Side-chain swaps in a nanobody against toxin YoeB

The target is toxin YoeB from Candidatus Gottesmanbacteria.

Target sequence: MPYIRLRPSFTRQLRKFTKKNIDKKEAVKEALRRFSLDPDYPSLHLEKLSGQKMWTMRIDSSNRLFFVWSDEGDAAIFFYVGSHDAYRIAK

Starting nanobody, numbered sequentially like the target: QVQLQESGGGLVEAGGSLRLSCLGSGLPKRFTSMGWFRQAPGKEREFVASIRLKKGKTNYADSVKGRFTISRDNAKNTVYLQMSSLKPEDTAVYYCAGLSTDPDLVWGQGTQVTVSS

Structure prediction before any mutation:
């Protein structure tokens, strides 16, 4: 069972992402709960981005959580929430 | 309601240049970043370029590096894509996108760019 770590910037971004939408808030909570129990939970659709160290997991039809594994491989470090296109222009 | 409006698309010969503009309207909406995506027929939409509006940091897809330049004029709420050394494979509908502080992704309607051989 992986440890979950959040970068400080992610915490601010998550607050904004969920502020106006209870469904998004619940989707994030449920995805993190499932991930902490089993990273391979089918609905998460865990996916490594090609050519990068980052991973995504699905929270709804359009949005994902973005993370990297710690060097030890025992913690997931979350750094972004949003669509893939939103991430591409946010970098 | 915030809207993005692209302009400057058209037909151009290979090796030519074209400048796209993206005007933001419907203030007060704040974008942290703006960028361009494109979609060719039968292909998935792909990232082209982006700019962070506050600091001006730019990012480009590998396929356009050295040929395209993104810039902004914050006073006019406008982002530009200067396209040079155009190739037939650059033919696509080009979409402007803005990432708001809320953080919503806002899309324009698209402008057609066609590069003839």
């Amino acid at each position: 069972m992986p440890y979950i770590r959040l970068r400080p910037s992610f915490t601010r971004q998550l607050r904004k992402f969920t502020k106006k939408n209870i469904d998004k808030k619940e989707a994030v909570k449920e995805a993190l709960r499932r991930f902490s129990l089993d990273p391979d939970y089918p609905s998460l659709h865990l996916e490594k981005l090609s050519g990068q160290k980052m991973w995504t997991m699905r929270i709804d039809s359009s949005n994902r959580l973005f993370f990297v594994w710690s060097d030890e491989g025992d913690a997931a470090i979350f750094f972004y929430v949003g669509s893939h296109d939103a991430y591409r222009i946010a970098k | 309601q915030v809207q993005l409006q692209e302009s400057g698309g058209g037909l151009v010969e290979a090796g030519g240049s074209l400048r796209l503009s993206c005007l933001g309207s419907g203030l007060p909406k704040r974008f942290t970043s703006m960028g361009w995506f494109r979609q060719a027929p039968g292909k998935e939409r792909e990232f082209v370029a982006s700019i962070r509006l506050k600091k001006g940091k730019t990012n480009y897809a590998d396929s356009v590096k050295g040929r395209f330049t993104i810039s902004r004029d914050n006073a006019k709420n406008t982002v530009y894509l200067q396209m040079s050394s155009l190739k037939p494979e650059d033919t696509a509908v080009y979409y402007c996108a803005g990432l708001s502080t809320d953080p919503d992704l806002v899309w324009g309607q698209g402008t057609q760019v066609t590069v003839s051989s």

All structures and binding outcomes here come from computation, not experiment.

1. K54→R, in the nanobody's CDR2, makes no real difference to predicted binding. Neither the lysine nor the arginine keeps a steady contact with the target, so exchanging one positive side chain for another has little to act on. The starting design remains the current lead.

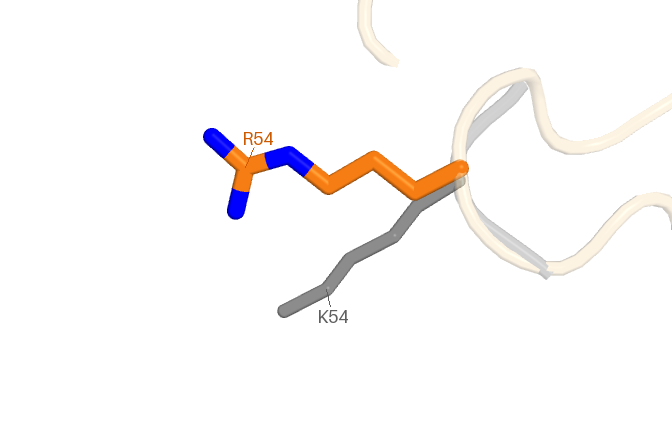
The K54→R swap, with the old side chain in gray and the new in orange; target residues are blue in these close-ups, but none is near enough to draw here. Throughout, dashed lines are the polar contacts of just the one model drawn; the text goes by what most predictions agree on, which may be fewer bonds.

2. With T101→D in CDR3, predicted binding is about the same. The threonine only grazes target K16, whereas the aspartate lies against it and forms a salt bridge. Nanobody L99 also picks up target A86, but nanobody P103 loses its packing on K16. The gains and the loss may simply cancel, and the swap is not kept.

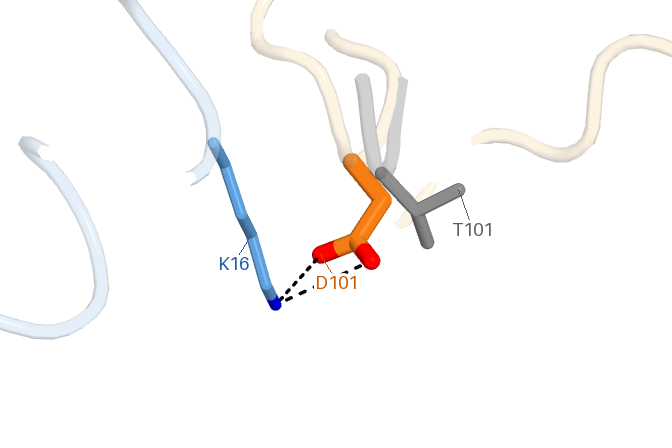
T101→D beside target K16.

3. The CDR1 swap S33→T is expected to hurt badly. The serine hydrogen-bonds to the backbone of target I89, while the mutant cannot be placed on the target with any confidence. Threonine keeps the hydroxyl and adds only a methyl group, which suggests there is little room for a branched side chain here.

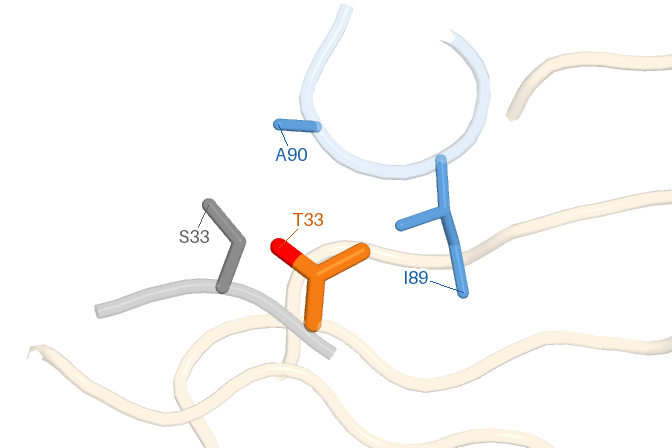
S33→T with target I89 and A90.

4. Combining K29→E in CDR1 with D102→Q and D104→G in CDR3 gives a better predicted binder, which becomes the current lead. K29 has no steady contact, but E29 forms a salt bridge with target R7. Position 102 goes from brushing target K16 to brushing R7 and S9, and position 104, previously without a stable partner, now lightly touches target Q13, F79 and Y80.

The nanobody also shifts its pose. Its T32 gains a hydrogen bond to target Q52 and packing on M54, and its R52 bonds to the backbone of target S50. Meanwhile, nanobody P103 comes off target K16, and nanobody L105 off D85. Charge pairing and a more compact, flexible CDR3 could both contribute, but no single swap can take the credit.

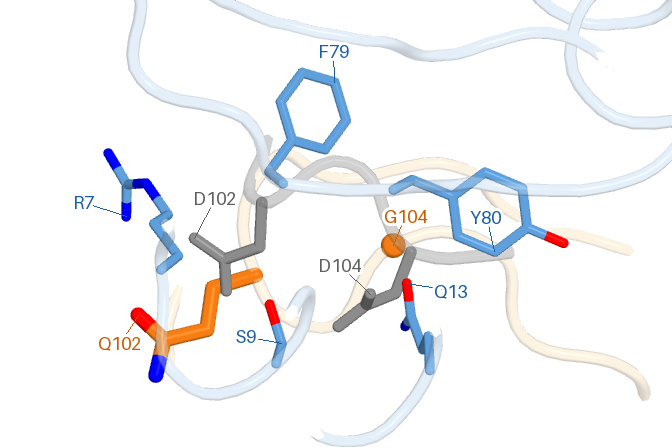
D102→Q and D104→G near target R7, S9, Q13, F79 and Y80, with the old nanobody laid onto the new pose.

5. The T101→R mutant is a poorer predicted binder than the current lead. In the shifted pose, T101 rests on target F79. Arginine keeps that contact, reaches target V68 and hydrogen-bonds to the backbone of Q52, while its own backbone bonds to target R7. These added contacts do not explain the decline, though a positive charge close to target R7 and K53 may be unwelcome.

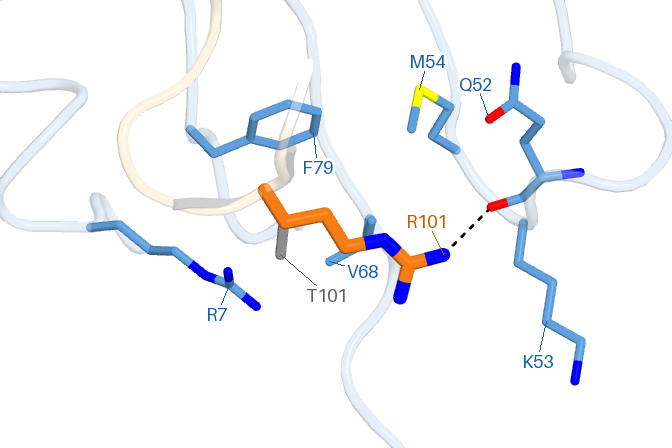
T101→R among target R7, Q52, K53, M54, V68 and F79.

6. L99→E, in CDR3, is expected to hurt a great deal. The leucine sits against target M54, I89 and A90, a nonpolar surface that offers a carboxylate little. In the mutant the pose moves, and the glutamate pairs with target K16 instead. Nanobody T32 loses target Q52 and M54, and nanobody R52 loses its bond to target S50. The new salt bridge looks like poor compensation for a hydrophobic anchor.

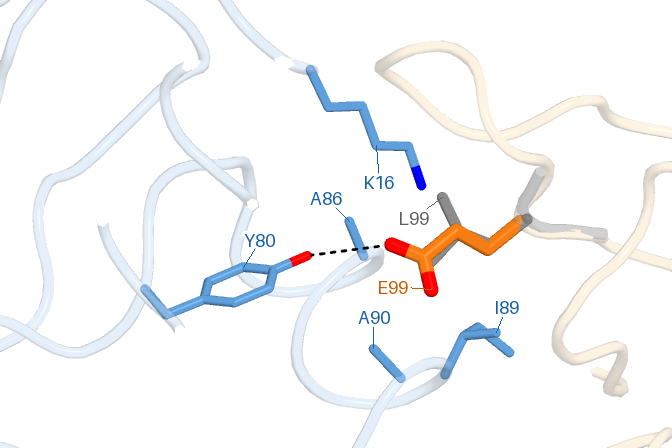
L99→E with target K16, Y80, A86, I89 and A90, the old nanobody laid onto the new pose.

7. Another CDR3 swap, L105→S, yields a far poorer predicted binder. The leucine nestles against target Y80, A86 and I89, and with serine in its place no reliable binding arrangement emerges. A short, polar side chain presumably cannot cover this greasy patch.

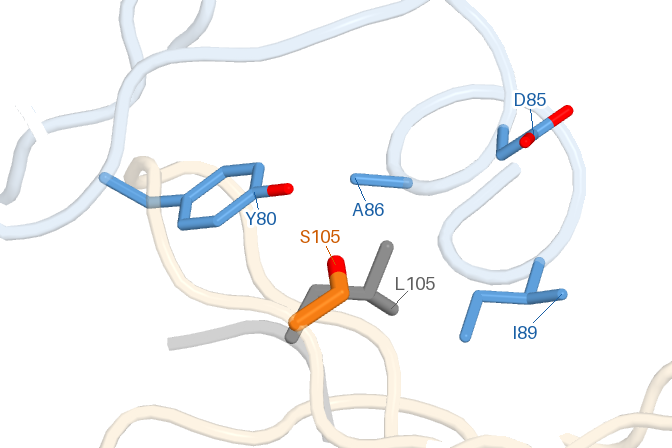
L105→S against target Y80, D85, A86 and I89, with the mutant laid onto the earlier design's pose.

8. Together, E29→L, R52→G and L99→A are expected to hurt severely, and the mutant has no well-defined position on the target. The swaps remove the side chains behind three sets of contacts: E29's salt bridge to target R7, R52's bonds to the backbone of target S50 and K91 and its packing on Q52, and L99's packing on target M54, I89 and A90. The damage cannot be apportioned among them.

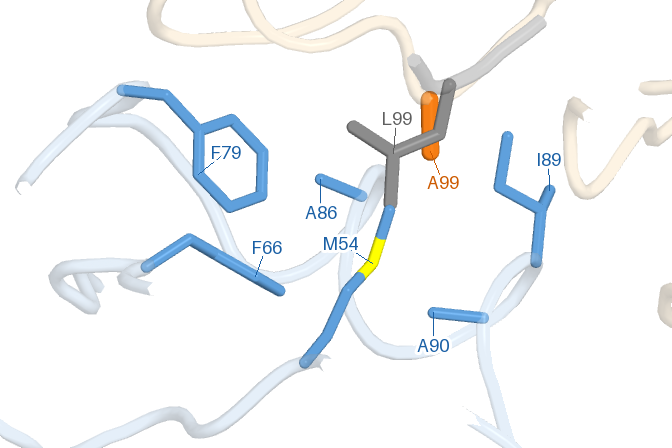
L99→A near target M54, F66, F79, A86, I89 and A90, with the mutant laid onto the earlier design's pose.

9. T101→F leaves predicted binding essentially unchanged. The ring extends the threonine's contact with target F79 to M54 and V68, a sensible match of nonpolar surfaces, but nanobody T32 loses its hydrogen bond to target Q52. Since phenylalanine is tolerated, bulk alone is unlikely to be arginine's problem at this position. The current lead keeps its threonine.

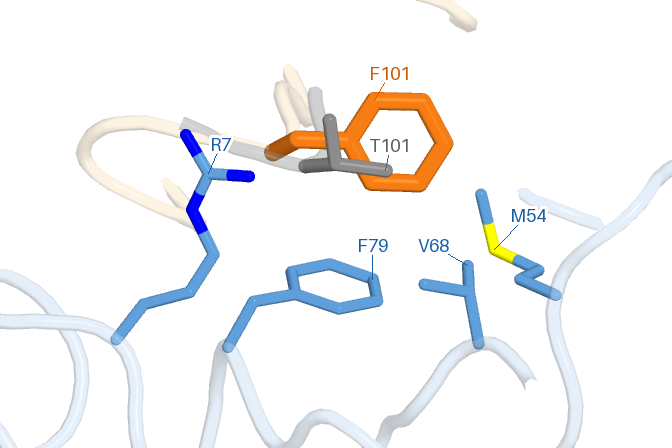
T101→F with target R7, M54, V68 and F79.

10. In CDR2, R52→K is expected to help, and this mutant takes over as the current lead. Lysine does what arginine does, bonding to the backbone of target S50 and K91 and lying against target Q52. The one addition is that nanobody T32 now packs on Q52 as well. Perhaps the smaller charged tip fits more easily among the backbone carbonyls, but the contacts say little about why it is preferred.

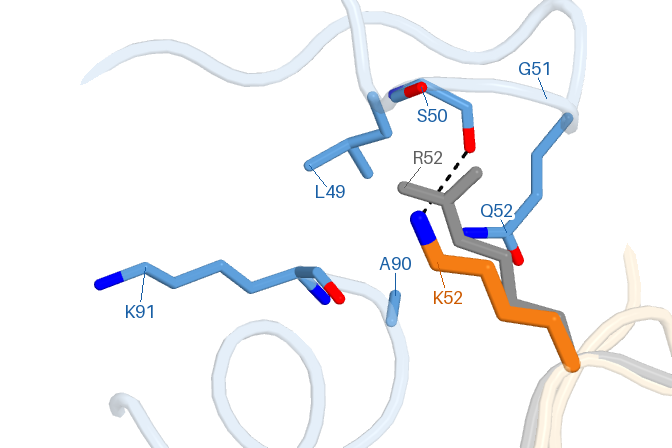
R52→K beside target L49, S50, G51, Q52, A90 and K91.

11. L99→I makes for a poorer predicted binder. In the current lead the leucine packs on target M54, while isoleucine reaches M54, F66, A86, I89 and A90. Yet nanobody T32 and K52 both lose their packing on target Q52. Branching next to the backbone may alter how the nanobody seats, so that a gain in local contact comes at a cost elsewhere.

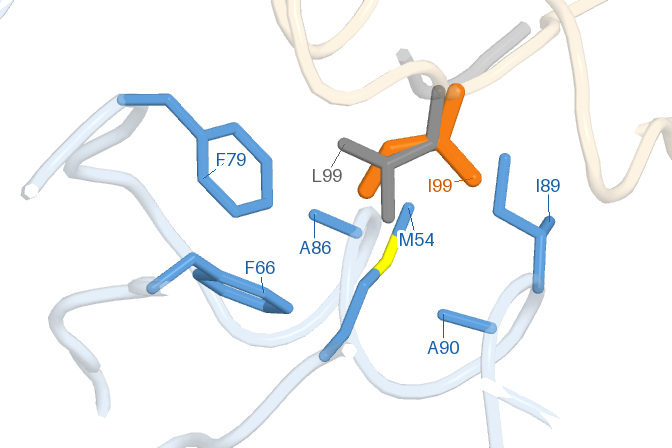
L99→I among target M54, F66, F79, A86, I89 and A90.

12. The CDR2 swap N59→I is expected to hurt. Asparagine hydrogen-bonds to the backbone of K91, the target's last residue, whereas isoleucine can only lean against it. Nanobody L99 and T101 gain some contacts, but nanobody K52 slips off target Q52. A polar side chain seems the better partner for this chain end.

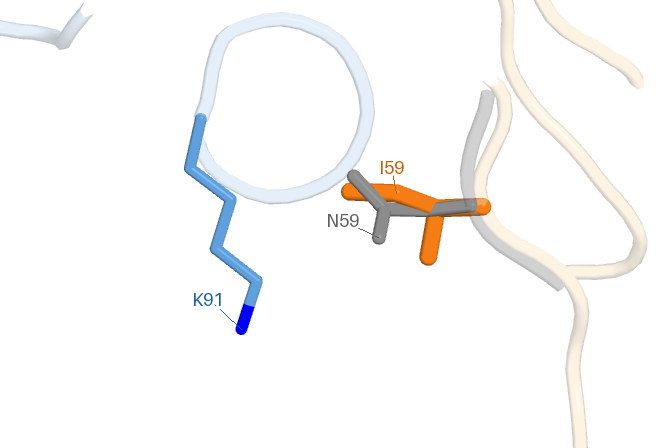
N59→I next to target K91.

13. T101→R, now made in the current lead with its K52, produces a much poorer predicted binder. The residue again bonds through its backbone to target R7, bonds to the backbone of target Q52 and packs on V68. This time it also gives up the threonine's contact with target F79. That loss could add to the suspected charge penalty and account for the steeper decline.

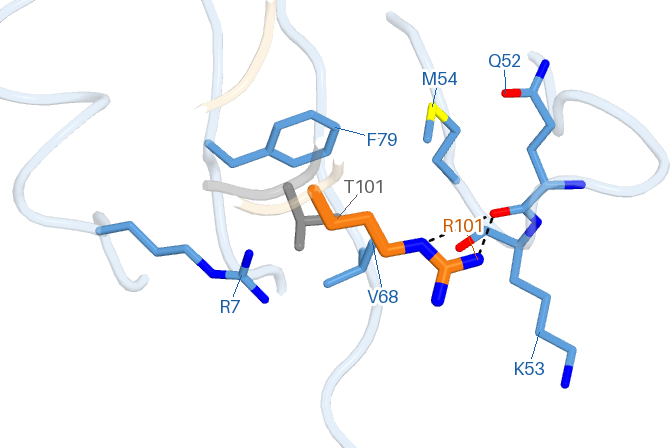
T101→R in the K52 nanobody, with target R7, Q52, K53, M54, V68 and F79.

14. P103→D, in CDR3, gives a better predicted binder and is carried forward in the current lead. Proline merely skims target S9, Q13 and F79, while the aspartate's backbone hydrogen-bonds to Q13. Elsewhere, nanobody T101 gains a backbone bond to target R7, and nanobody L99 and K52 pack on target F79 and K91, respectively, although nanobody T32 lets go of Q52. Replacing proline frees a backbone NH and loosens the loop, which may matter more than the new charge.

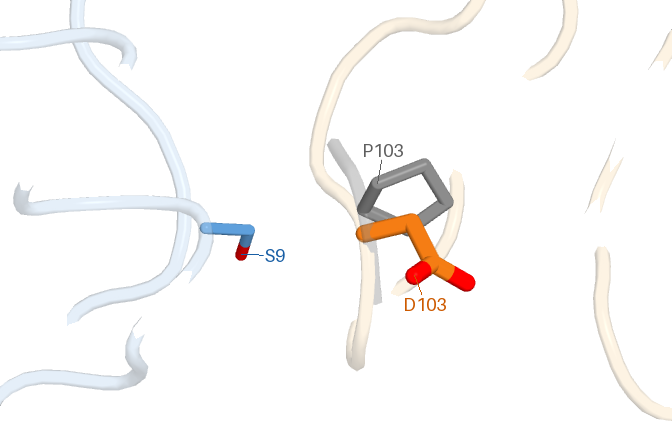
P103→D near target S9.

15. The L99→G mutant is a far poorer predicted binder. Leucine here spans target M54, F79 and I89, and glycine manages only a glancing touch on A90. The nanobody settles into a different pose and makes some new contacts, but its T32 loses target M54, its S33 loses Q52 and its K52 loses target S50. As with glutamate, removing the hydrophobic side chain appears to unseat CDR1 and CDR2 too.

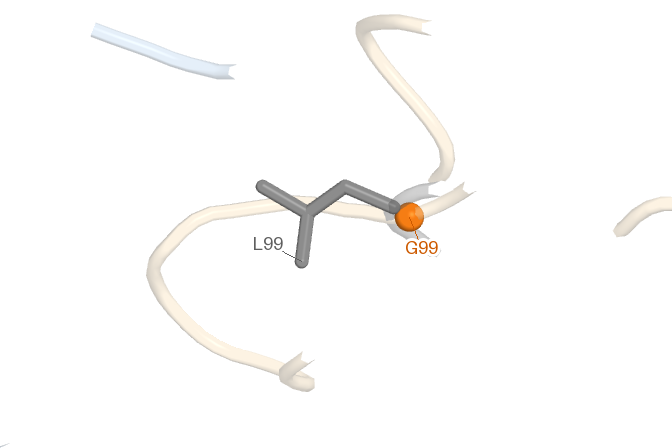
L99→G, with the old nanobody laid onto the new pose and no target residue near enough to draw.

16. Making S50→T in CDR2 along with G98→K and L105→I in CDR3 is expected to hurt substantially. T50 keeps the serine's packing on target I89 and adds a bond to its backbone. K98 finds no lasting partner, where glycine just touches I89. I105 holds target Y80 and I89 but drops leucine's contacts with D85 and A86, and nanobody F47 also loses I89. The close fit around the target's C-terminal helix seems disturbed, though which swap is responsible is unresolved.

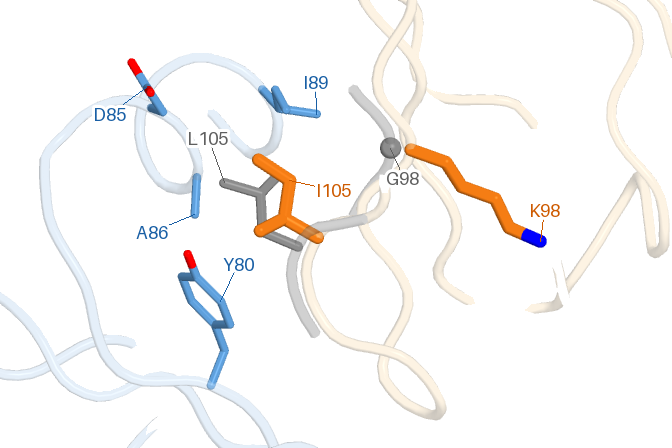
L105→I and G98→K with target Y80, D85, A86 and I89.

17. G104→F, in CDR3, is expected to hurt considerably. Glycine sits lightly by target S9, Q13, F79 and Y80, whereas the ring packs on target M54, F66, F79, Y80 and A86. That looks attractive locally, but nanobody T32 loses target M54, nanobody S33 loses Q52 and framework F37 loses I89. The ring may wedge the partners apart, or the loop may need glycine's backbone freedom.

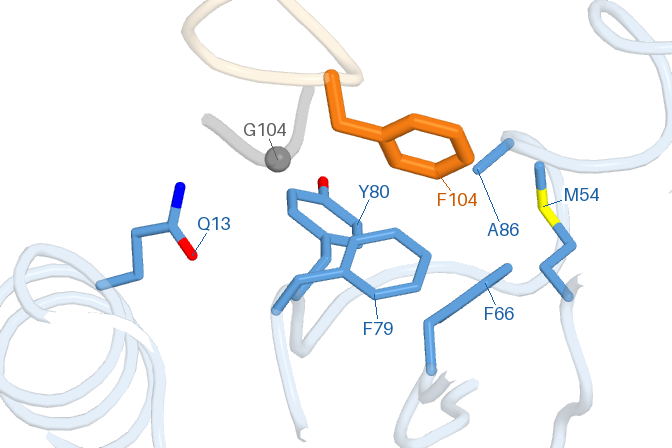
G104→F among target Q13, M54, F66, F79, Y80 and A86.

18. With S100→P in CDR3, the nanobody is a much poorer predicted binder. Neither residue does much directly: serine brushes target F79, and proline brushes M54. Nanobody Q102 gains target R7 and V68, but framework R45 loses its salt bridge to target D85, and nanobody T32 and K52 lose target M54 and Q52, respectively. Proline's constrained backbone probably reshapes the loop, with effects across the interface.

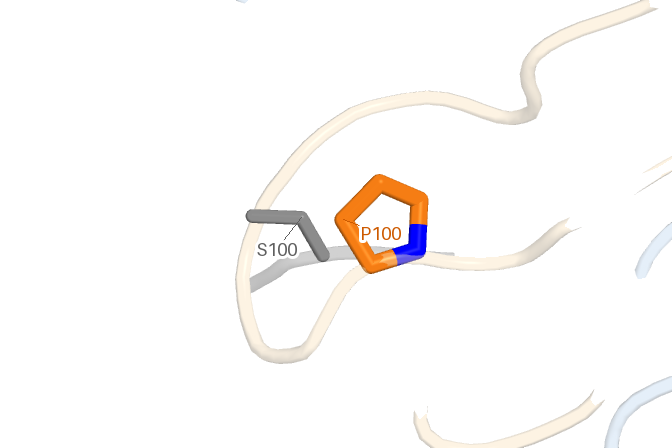
S100→P, with no target residue close enough to draw.

19. S33→A is expected to neither help nor hurt. Serine hydrogen-bonds to target Q52 and the backbone of I89, while alanine makes only faint contact with those residues and A90. Nanobody K52 also loses its bond to target S50. Set beside the threonine result, this suggests that small size matters more at position 33 than the hydroxyl does. The current lead keeps its serine.

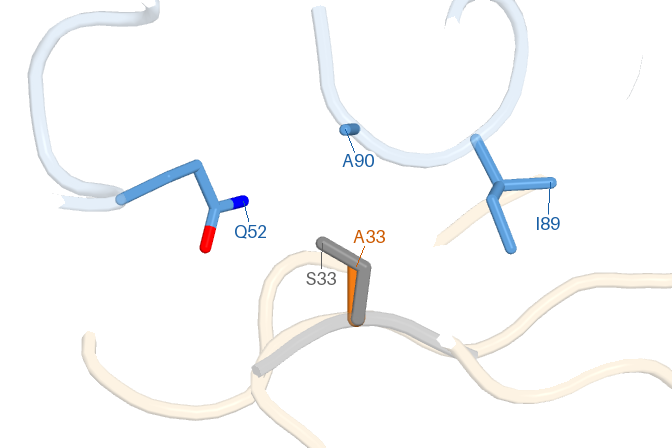
S33→A with target Q52, I89 and A90.

The best design overall is mutant 14, which carries K29→E, R52→K, D102→Q, P103→D and D104→G. It is a far better predicted binder than the starting nanobody, and its interface is modelled with confidence.

Final sequence: QVQLQESGGGLVEAGGSLRLSCLGSGLPERFTSMGWFRQAPGKEREFVASIKLKKGKTNYADSVKGRFTISRDNAKNTVYLQMSSLKPEDTAVYYCAGLSTQDGLVWGQGTQVTVSS

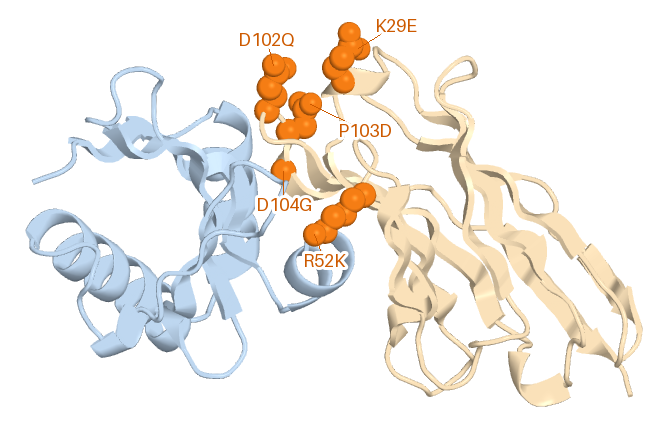
The final complex, with the target in pale blue, the nanobody in pale orange and the side chains that differ from the start as orange spheres.

The predictions favor a binder that wraps the target's C-terminal helix, especially I89, and covers the neighboring M54, F79 and Y80. Nanobody L99 and L105 carry this hydrophobic contact, and leucine is preferred at both, with even isoleucine falling short at 99. Framework F37, F47 and W107 and the nanobody's S50 add packing on the helix, and its R45 pairs with target D85, although none of these is tested on its own.

Around that core, the models favor lysine at nanobody position 52, bonding to the backbone of target S50 and K91, a small serine or alanine at 33, and asparagine over isoleucine at 59. In CDR3 they favor glycine over phenylalanine at 104 and aspartate over proline at 103, with the backbone of residues 101 to 103 bonding to target R7, S9 and Q13. E29 belongs to a favorable combination, but its salt bridge is not among the final contacts.

The predictions argue against shrinking or charging the hydrophobic anchors, and against threonine at 33, proline at 100, arginine at 101 or an aromatic ring at 104. On this target, extra contacts at one residue often bring no predicted gain, especially when they cost contacts elsewhere.